# Mutations in a minibinder against Clostridium ribonuclease P

The target is ribonuclease P from Clostridium.

Target sequence: MRTIYKNPKELGACLRDIVDLYRDDLMTYEKLSDKVIKIVDSNVERFFKNGDVEIKIANILEEDRIAIIKDILDKNN

Starting binder sequence: SQREEEYRGLIQQLFNMLEIPEEVADDLRAALAANAGDPGSAEYQRLERIMNLLMGIARRTFGLDDREIAELEAYQRQ

Modelled complex:
Amino acid sequence: MRTIYKNPKELGACLRDIVDLYRDDLMTYEKLSDKVIKIVDSNVERFFKNGDVEIKIANILEEDRIAIIKDILDKNN
Amino acid sequence: SQREEEYRGLIQQLFNMLEIPEEVADDLRAALAANAGDPGSAEYQRLERIMNLLMGIARRTFGLDDREIAELEAYQRQ
Repeated sequence: MRTIYKNPKELGACLRDIVDLYRDDLMTYEKLSDKVIKIVDSNVERFFKNGDVEIKIANILEEDRIAIIKDILDKNN
Repeated sequence: SQREEEYRGLIQQLFNMLEIPEEVADDLRAALAANAGDPGSAEYQRLERIMNLLMGIARRTFGLDDREIAELEAYQRQ
């Protein structure tokens, strides 16, 4: 599984698609959580700017997917 | 048939890599076949969106090569 995405649009598209698998009931929350954590942790400086999701990535994910990702990351702390 | 086994193998490989339960994968494949005659339906459009989503993940996240992606696309168009 590729975890490093130097292009912000590719990173956003990757996370969007994985979250959508979960939202379409094709992936369990536990499997979603595992994949999101691995991908975000490998791209943390690209994913976060000024304590929030980088704007290009945020535009791709939209608020609903961001909420799911943030919930996963908060529970992993 | 031999053709069905080839299609099943490629789709199953992708579902295994994504850890999608086999029952869910079988249901998705059966639903696509059942709705192939009504491509304008909401159900077919949802299923097609899911297949496009899976091909994007296969290419971007799991690094399936152009041949593997072309085989998945050919299968989707059946």

All structures and binding effects here are computed rather than measured, and they may be mistaken.

1. L18E+E19D is expected to be a weaker binder than the starting sequence, which remains the working design. Binder L18, in helix 1, normally rests against target L21, while E19 in the following loop forms salt bridges with target K31 and K35. The variant cannot be placed reliably on the target. A charge at a hydrophobic contact and a shorter reach to the lysines are both plausible costs.

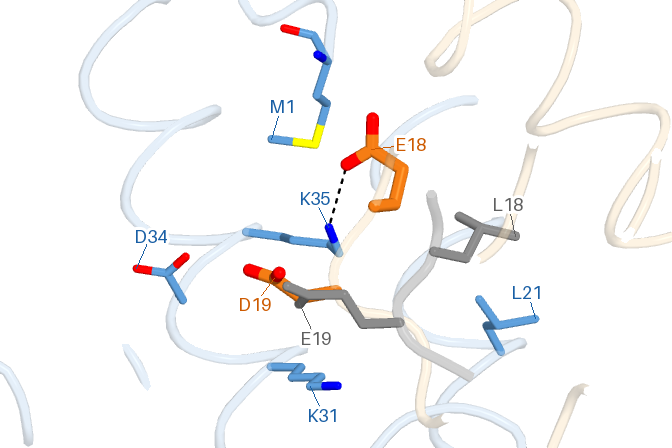
L18E+E19D is shown with target M1, L21, K31, D34 and K35, with old side chains in gray, new ones in orange and target residues in blue. Here and below, any dashes link polar atoms that lie close in one sampled model; a bond that most other predictions lack is treated as absent in the text.

2. Q12E+T61L leaves predicted binding about the same and is not kept. Binder position 12, in helix 1, has no lasting contact either way. T61, in helix 3, touches target M1 and hydrogen-bonds to target Y5 and, backbone to backbone, R2. Leucine holds none of these contacts, which suggests that they contribute little.

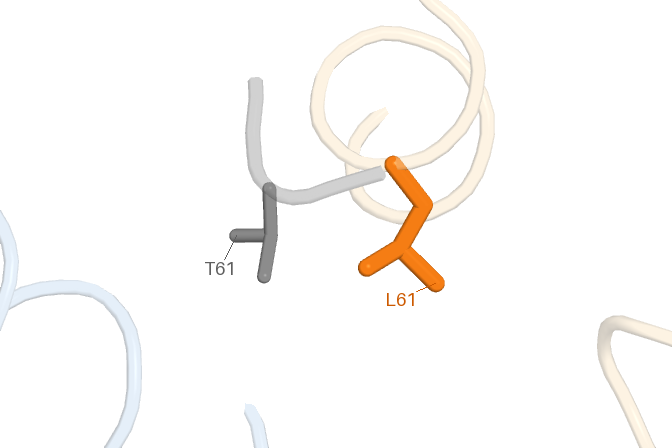
T61L is shown with the old binder laid onto the new pose and no target residue near enough to draw.

3. E19D alone is neutral in the calculation, and the working design stays as it is. The shorter aspartate still lies against target K31 but gives up the salt bridges to K31 and K35. Those ion pairs appear dispensable here, which points to L18E as the likelier problem in variant 1.

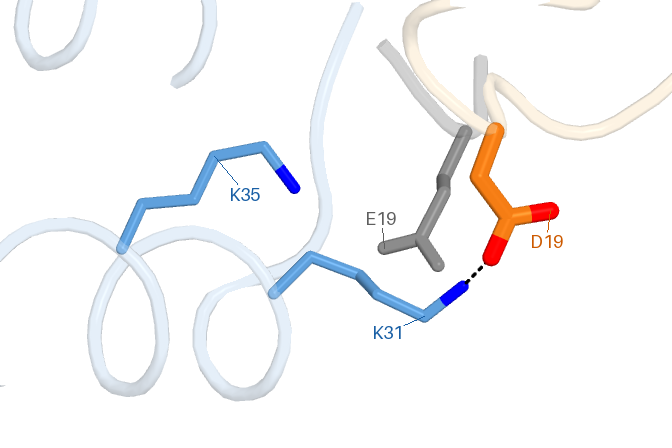
E19D is shown beside target K31 and K35.

4. For I57N, the predicted effect is negative. Binder I57, in helix 3, fits against target D17 and L21, and with asparagine there is no dependable model of the complex. A polar amide is probably a poor substitute for the branched hydrocarbon that covers this patch.

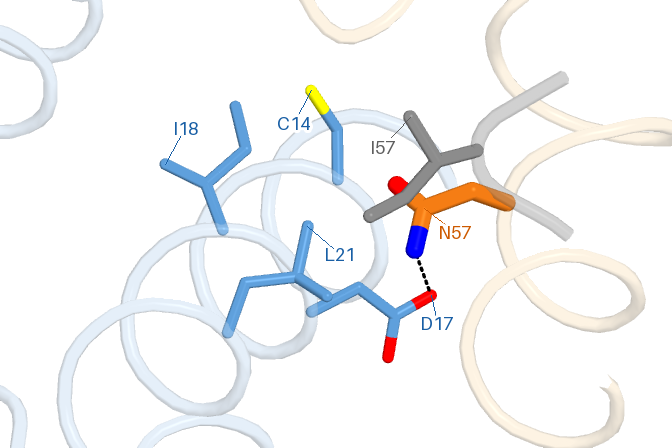
I57N is shown among target C14, D17, I18 and L21.

5. I50R+T61I is disfavored by the calculation. Binder I50, in helix 3, sits against target D24 and L26, while T61 meets target M1, R2 and Y5. The variant's binding mode is uncertain. Since position 61 tolerates leucine in variant 2, suspicion falls on the arginine, which may spoil the packing against target L26, although it is never tested alone.

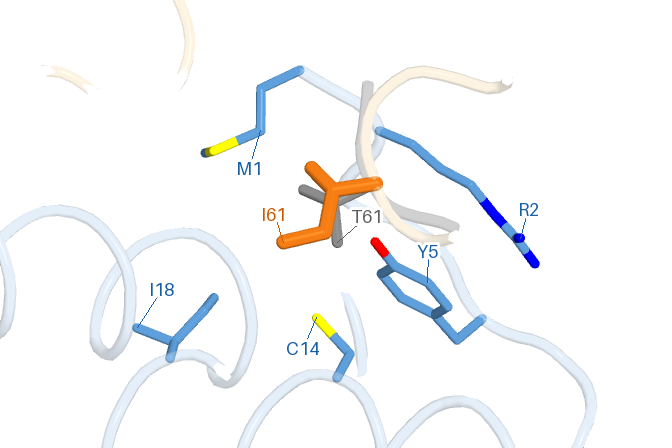
T61I is shown with target M1, R2, Y5, C14 and I18.

6. With L18D+V24K, predicted binding is stronger, and this becomes the working design. Binder position 18 trades its contact with target L21 for a salt bridge and a backbone hydrogen bond to target K31. In helix 2, position 24 shifts from target L26 to D25, and binder L28 picks up L26. Meanwhile binder E19 lets go of target K31, and I50 of target D24. A lysine should suit this acidic stretch of the target, but the gain cannot be assigned to either mutation.

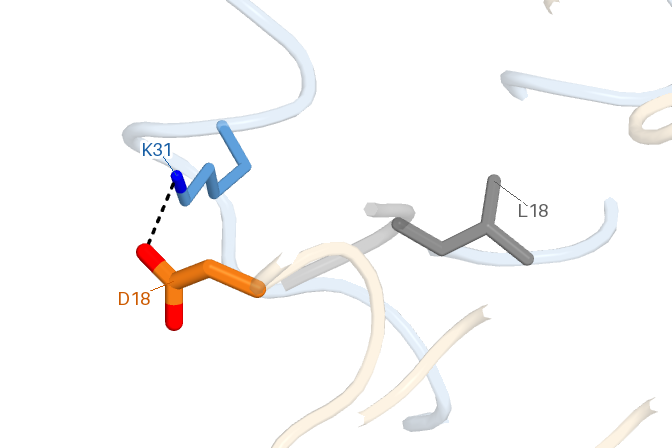
L18D is shown next to target K31, with the old binder laid onto the new pose.

7. L53R is computed to be unfavorable and is set aside. Binder L53, in helix 3, lies across target D17, D20 and L21. Arginine forms salt bridges with both aspartates, but leaves L21 and approaches the positive charge of target R16. Elsewhere, binder F62 gains target K35 and binder R60 loses target A13. In this background, the new ion pairs apparently do not repay the lost packing and the repulsion.

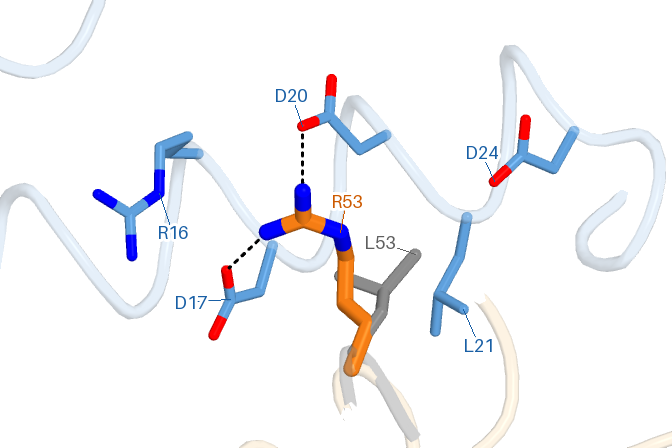
L53R is shown facing target R16, D17, D20, L21 and D24.

8. E19V+L28W is expected to be a much weaker binder. Valine cannot keep the salt bridge from binder E19 to target K35, and tryptophan puts a large ring where binder L28 meets target L26. No convincing complex emerges. The indifference to losing salt bridges in variant 3 makes crowding at position 28 a reasonable guess, though valine could also disturb the loop.

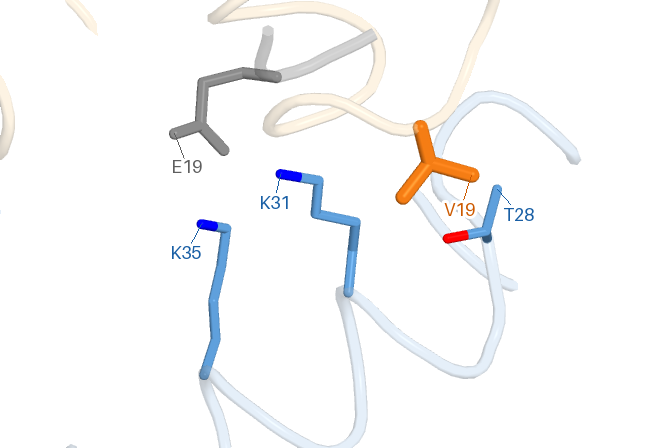
E19V is shown with target T28, K31 and K35, with the variant laid onto the earlier design's pose.

9. D18L+L53R is favored by the calculation and is carried forward, so the working design is now the start plus V24K+L53R. The restored binder L18 exchanges the aspartate's bonds to target K31 for a backbone hydrogen bond to target K35. R53 again pairs with target D17 and D20, despite nearby target R16 and R65. Binder E19 recovers target K31 and K24 hydrogen-bonds to the backbone of target D25, while binder L28 and R60 release target L26 and C14, respectively. Given variant 7, either the leucine supplies the gain or the arginine's value depends on its surroundings.

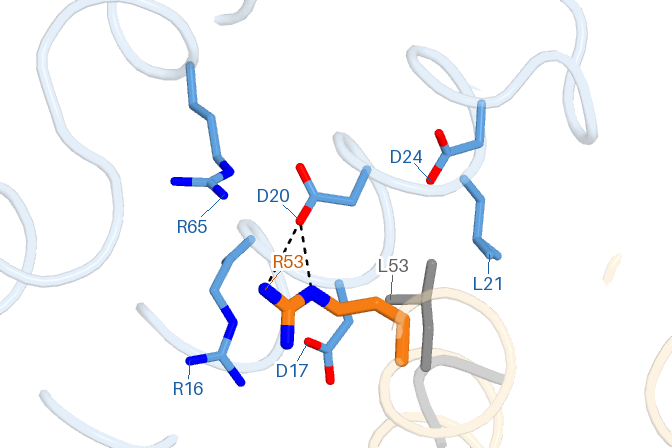
L53R is shown with target R16, D17, D20, L21, D24 and R65.

10. Q76L has a large positive predicted effect and joins the working design. Position 76 is in binder helix 4, and neither side chain keeps contact with the target. The changes lie elsewhere: binder M17 and L18 settle against target M1, and L18 regains target L21 while losing its hydrogen bond to K35. Binder I57 moves off target I18 and L21. Leucine might alter how the binder's own helices pack, but the contacts do not directly explain so large a gain.

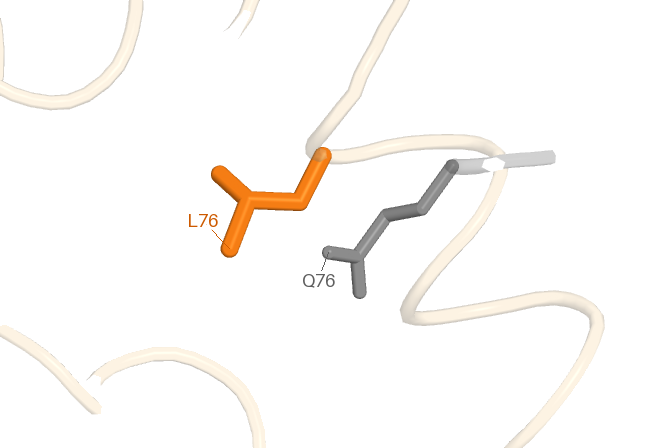
Q76L is shown with the old binder laid onto the new pose and no target residue within drawing range.

11. Predicted binding is far weaker for L18W+I57H. Binder L18 now occupies a hydrophobic patch made of target M1, L21 and M27, and I57 leans on target D17. The calculation finds no trustworthy placement for the variant. Tryptophan may be too large for the patch and histidine too polar for position 57, but their costs cannot be separated here.

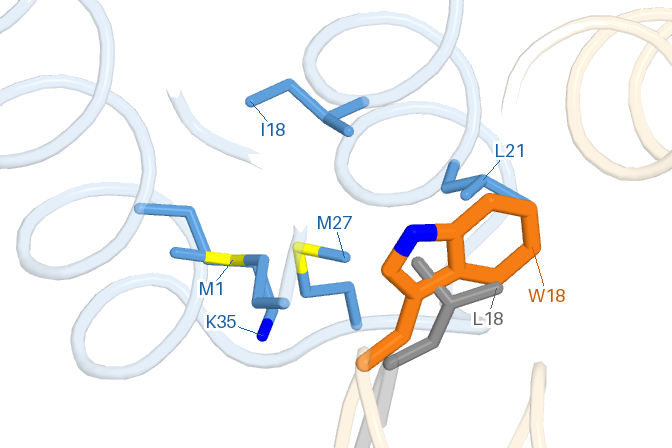
L18W is shown with target M1, I18, L21, M27 and K35.

12. R49Y+L54Y is strongly disfavored by the calculation. Both positions are in binder helix 3, where R49 forms a salt bridge with target D24 and L54 touches target L21. The docking is too uncertain to assign new contacts. Tyrosine removes the charge at 49 and may overfill the space at 54, and either could account for the loss.

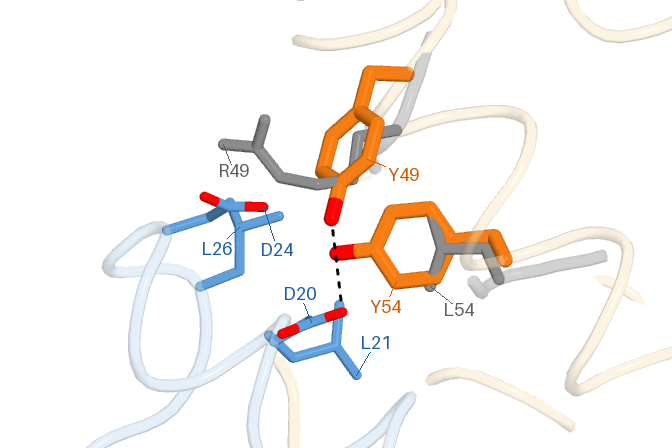
R49Y+L54Y is shown alongside target D20, L21, D24 and L26.

13. R49P+G56E is computed to be highly unfavorable. Binder G56 only grazes target D17, whereas glutamate makes a salt bridge with target R16. Proline, however, abandons the bridge from position 49 to target D24. Binder L18 also loses target M1 and M27, and binder L28 takes the place of I50 against target L26. Proline lacks the backbone NH that a helix needs, so distortion of helix 3 is a likely, though unisolated, cause.

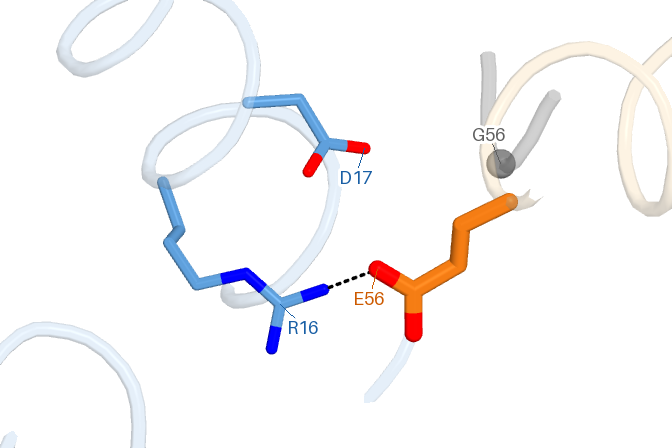
G56E is shown near target R16 and D17.

14. The predicted effect of L18Q+R60D is strongly negative. Binder Q18 keeps target L21 but not M1 or M27. R60, in helix 3, had a salt bridge to target D17, packing against E10 and A13, and a backbone hydrogen bond to R2, and aspartate retains none of these. Binder M17, I50 and R53 also shed contacts, although I57 regains target L21. An acid is probably unwelcome near target E10 and D17, and glutamine's poorer packing may add to the cost.

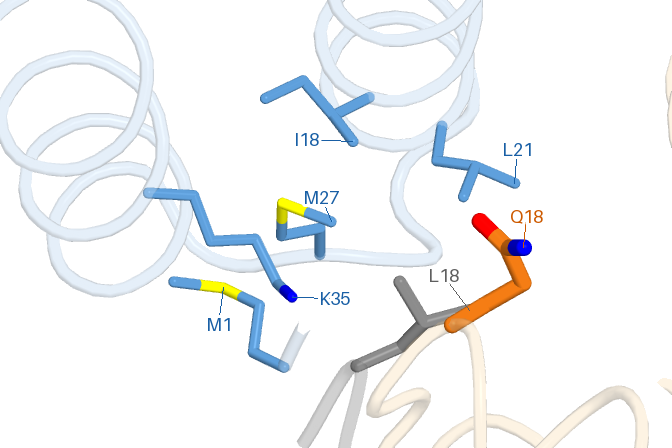
L18Q is shown among target M1, I18, L21, M27 and K35.

15. R53Q is expected to be a weaker binder. Glutamine still touches target D17 and D20 but cannot form salt bridges with them, and it no longer reaches target R16 or L21. Binder L28 gains target L26. Relief from the like charges of target R16 and R65 is apparently not enough, which suggests that arginine's charge and length are useful in this background.

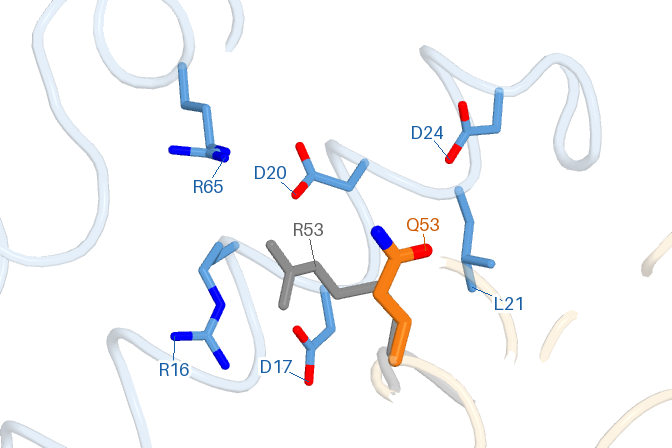
R53Q is shown opposite target R16, D17, D20, L21, D24 and R65.

16. I57H on its own is disfavored by the calculation. Where isoleucine rests on target D17, histidine only brushes target M1, Y5, C14 and D17. Binder M17 and L18 both come off target M1, while E19 adds packing against target K35. As with asparagine, a more polar residue seems to fit poorly. The loss is smaller than in variant 11, implying that L18W adds its own penalty there.

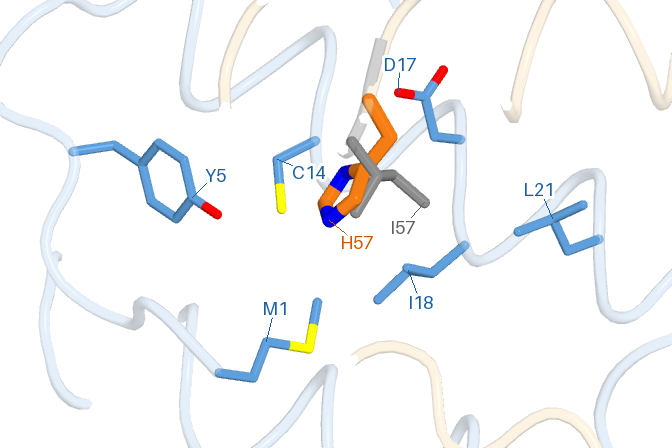
I57H is shown with target M1, Y5, C14, D17, I18 and L21.

17. With P21L+A58Y, predicted binding is much weaker. Binder P21, in the loop before helix 2, just skims target L26, and A58, in helix 3, has no persistent target contact. The variant has no well-defined bound position, and the old contacts do not explain the loss. Proline may shape the loop, or tyrosine may be too bulky for the binder's own fold.

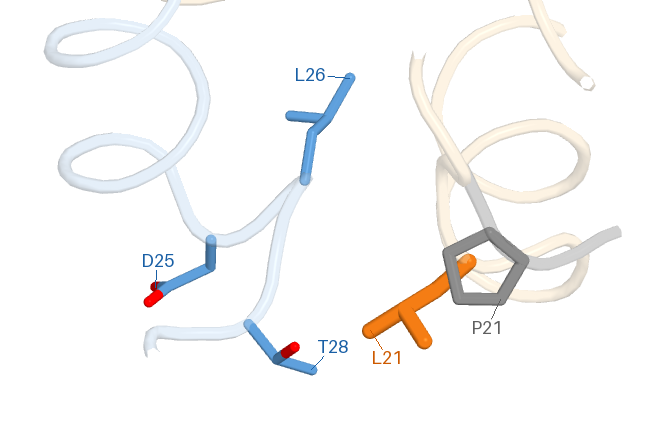
P21L is shown beside target D25, L26 and T28.

18. L28A is computed to be favorable and is kept. In the working design, binder L28 has no stable target contact, and alanine comes only into light contact with target L26. Binder R46 gains target D24 and L54 gains target L26, while packing is lost between binder L18 and target L21 and between binder K24 and target D25. The smaller side chain may let the binder settle more closely around L26, which would fit the suspected crowding by tryptophan in variant 8.

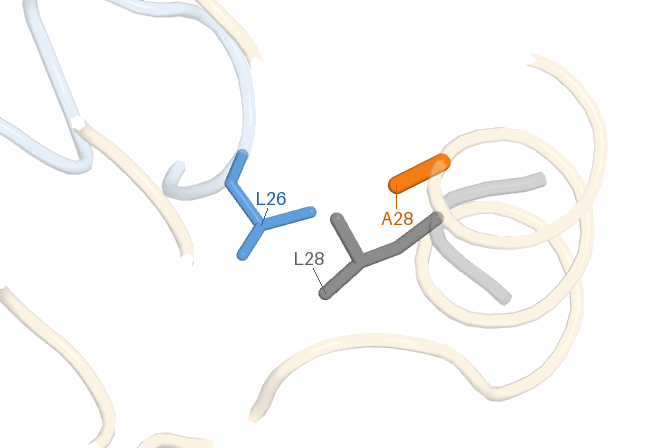
L28A is shown next to target L26.

The best design overall is variant 18, which carries V24K+L28A+L53R+Q76L. Its interface is modelled with confidence, and its predicted binding is far stronger than that of the start.

Final binder sequence: SQREEEYRGLIQQLFNMLEIPEEKADDARAALAANAGDPGSAEYQRLERIMNRLMGIARRTFGLDDREIAELEAYLRQ

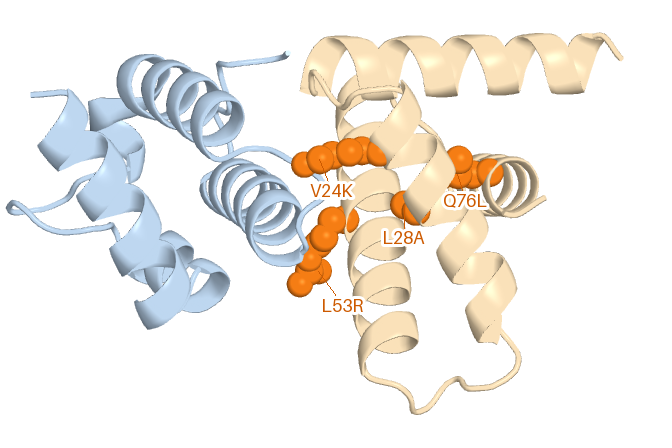
The whole final complex is shown with the target in pale blue, the binder in pale orange and the side chains that differ from the start as orange spheres.

The predictions favor a binder that meets the target's acidic residues with positive side chains. Along helix 3, binder R49 pairs with target D24, R53 with D17 and D20, and R60 with D17. Binder R46 and K24 add hydrogen bonds to the target backbone at D24 and D25. Among these positions only 53 is tested alone, and context matters: arginine is preferred to glutamine in the later design, but not to leucine when position 18 is aspartate.

Beside these charges, the predictions favor medium-sized hydrophobic residues. Binder M17 and L18 cover target M1, with L18 also reaching M27. Binder I20, I50 and L54 gather around target L26, with L54 also on L21. Isoleucine is preferred at binder position 57, alanine at 28 and leucine at 76, away from the interface. The salt bridges of binder E19 and the contacts of T61 appear to matter less.

The calculation disfavors asparagine or histidine at binder position 57. On the less direct evidence of paired mutations, it also argues against large aromatics at 18, 28, 54 or 58, arginine at 50, an acid at 60 and proline within helix 3.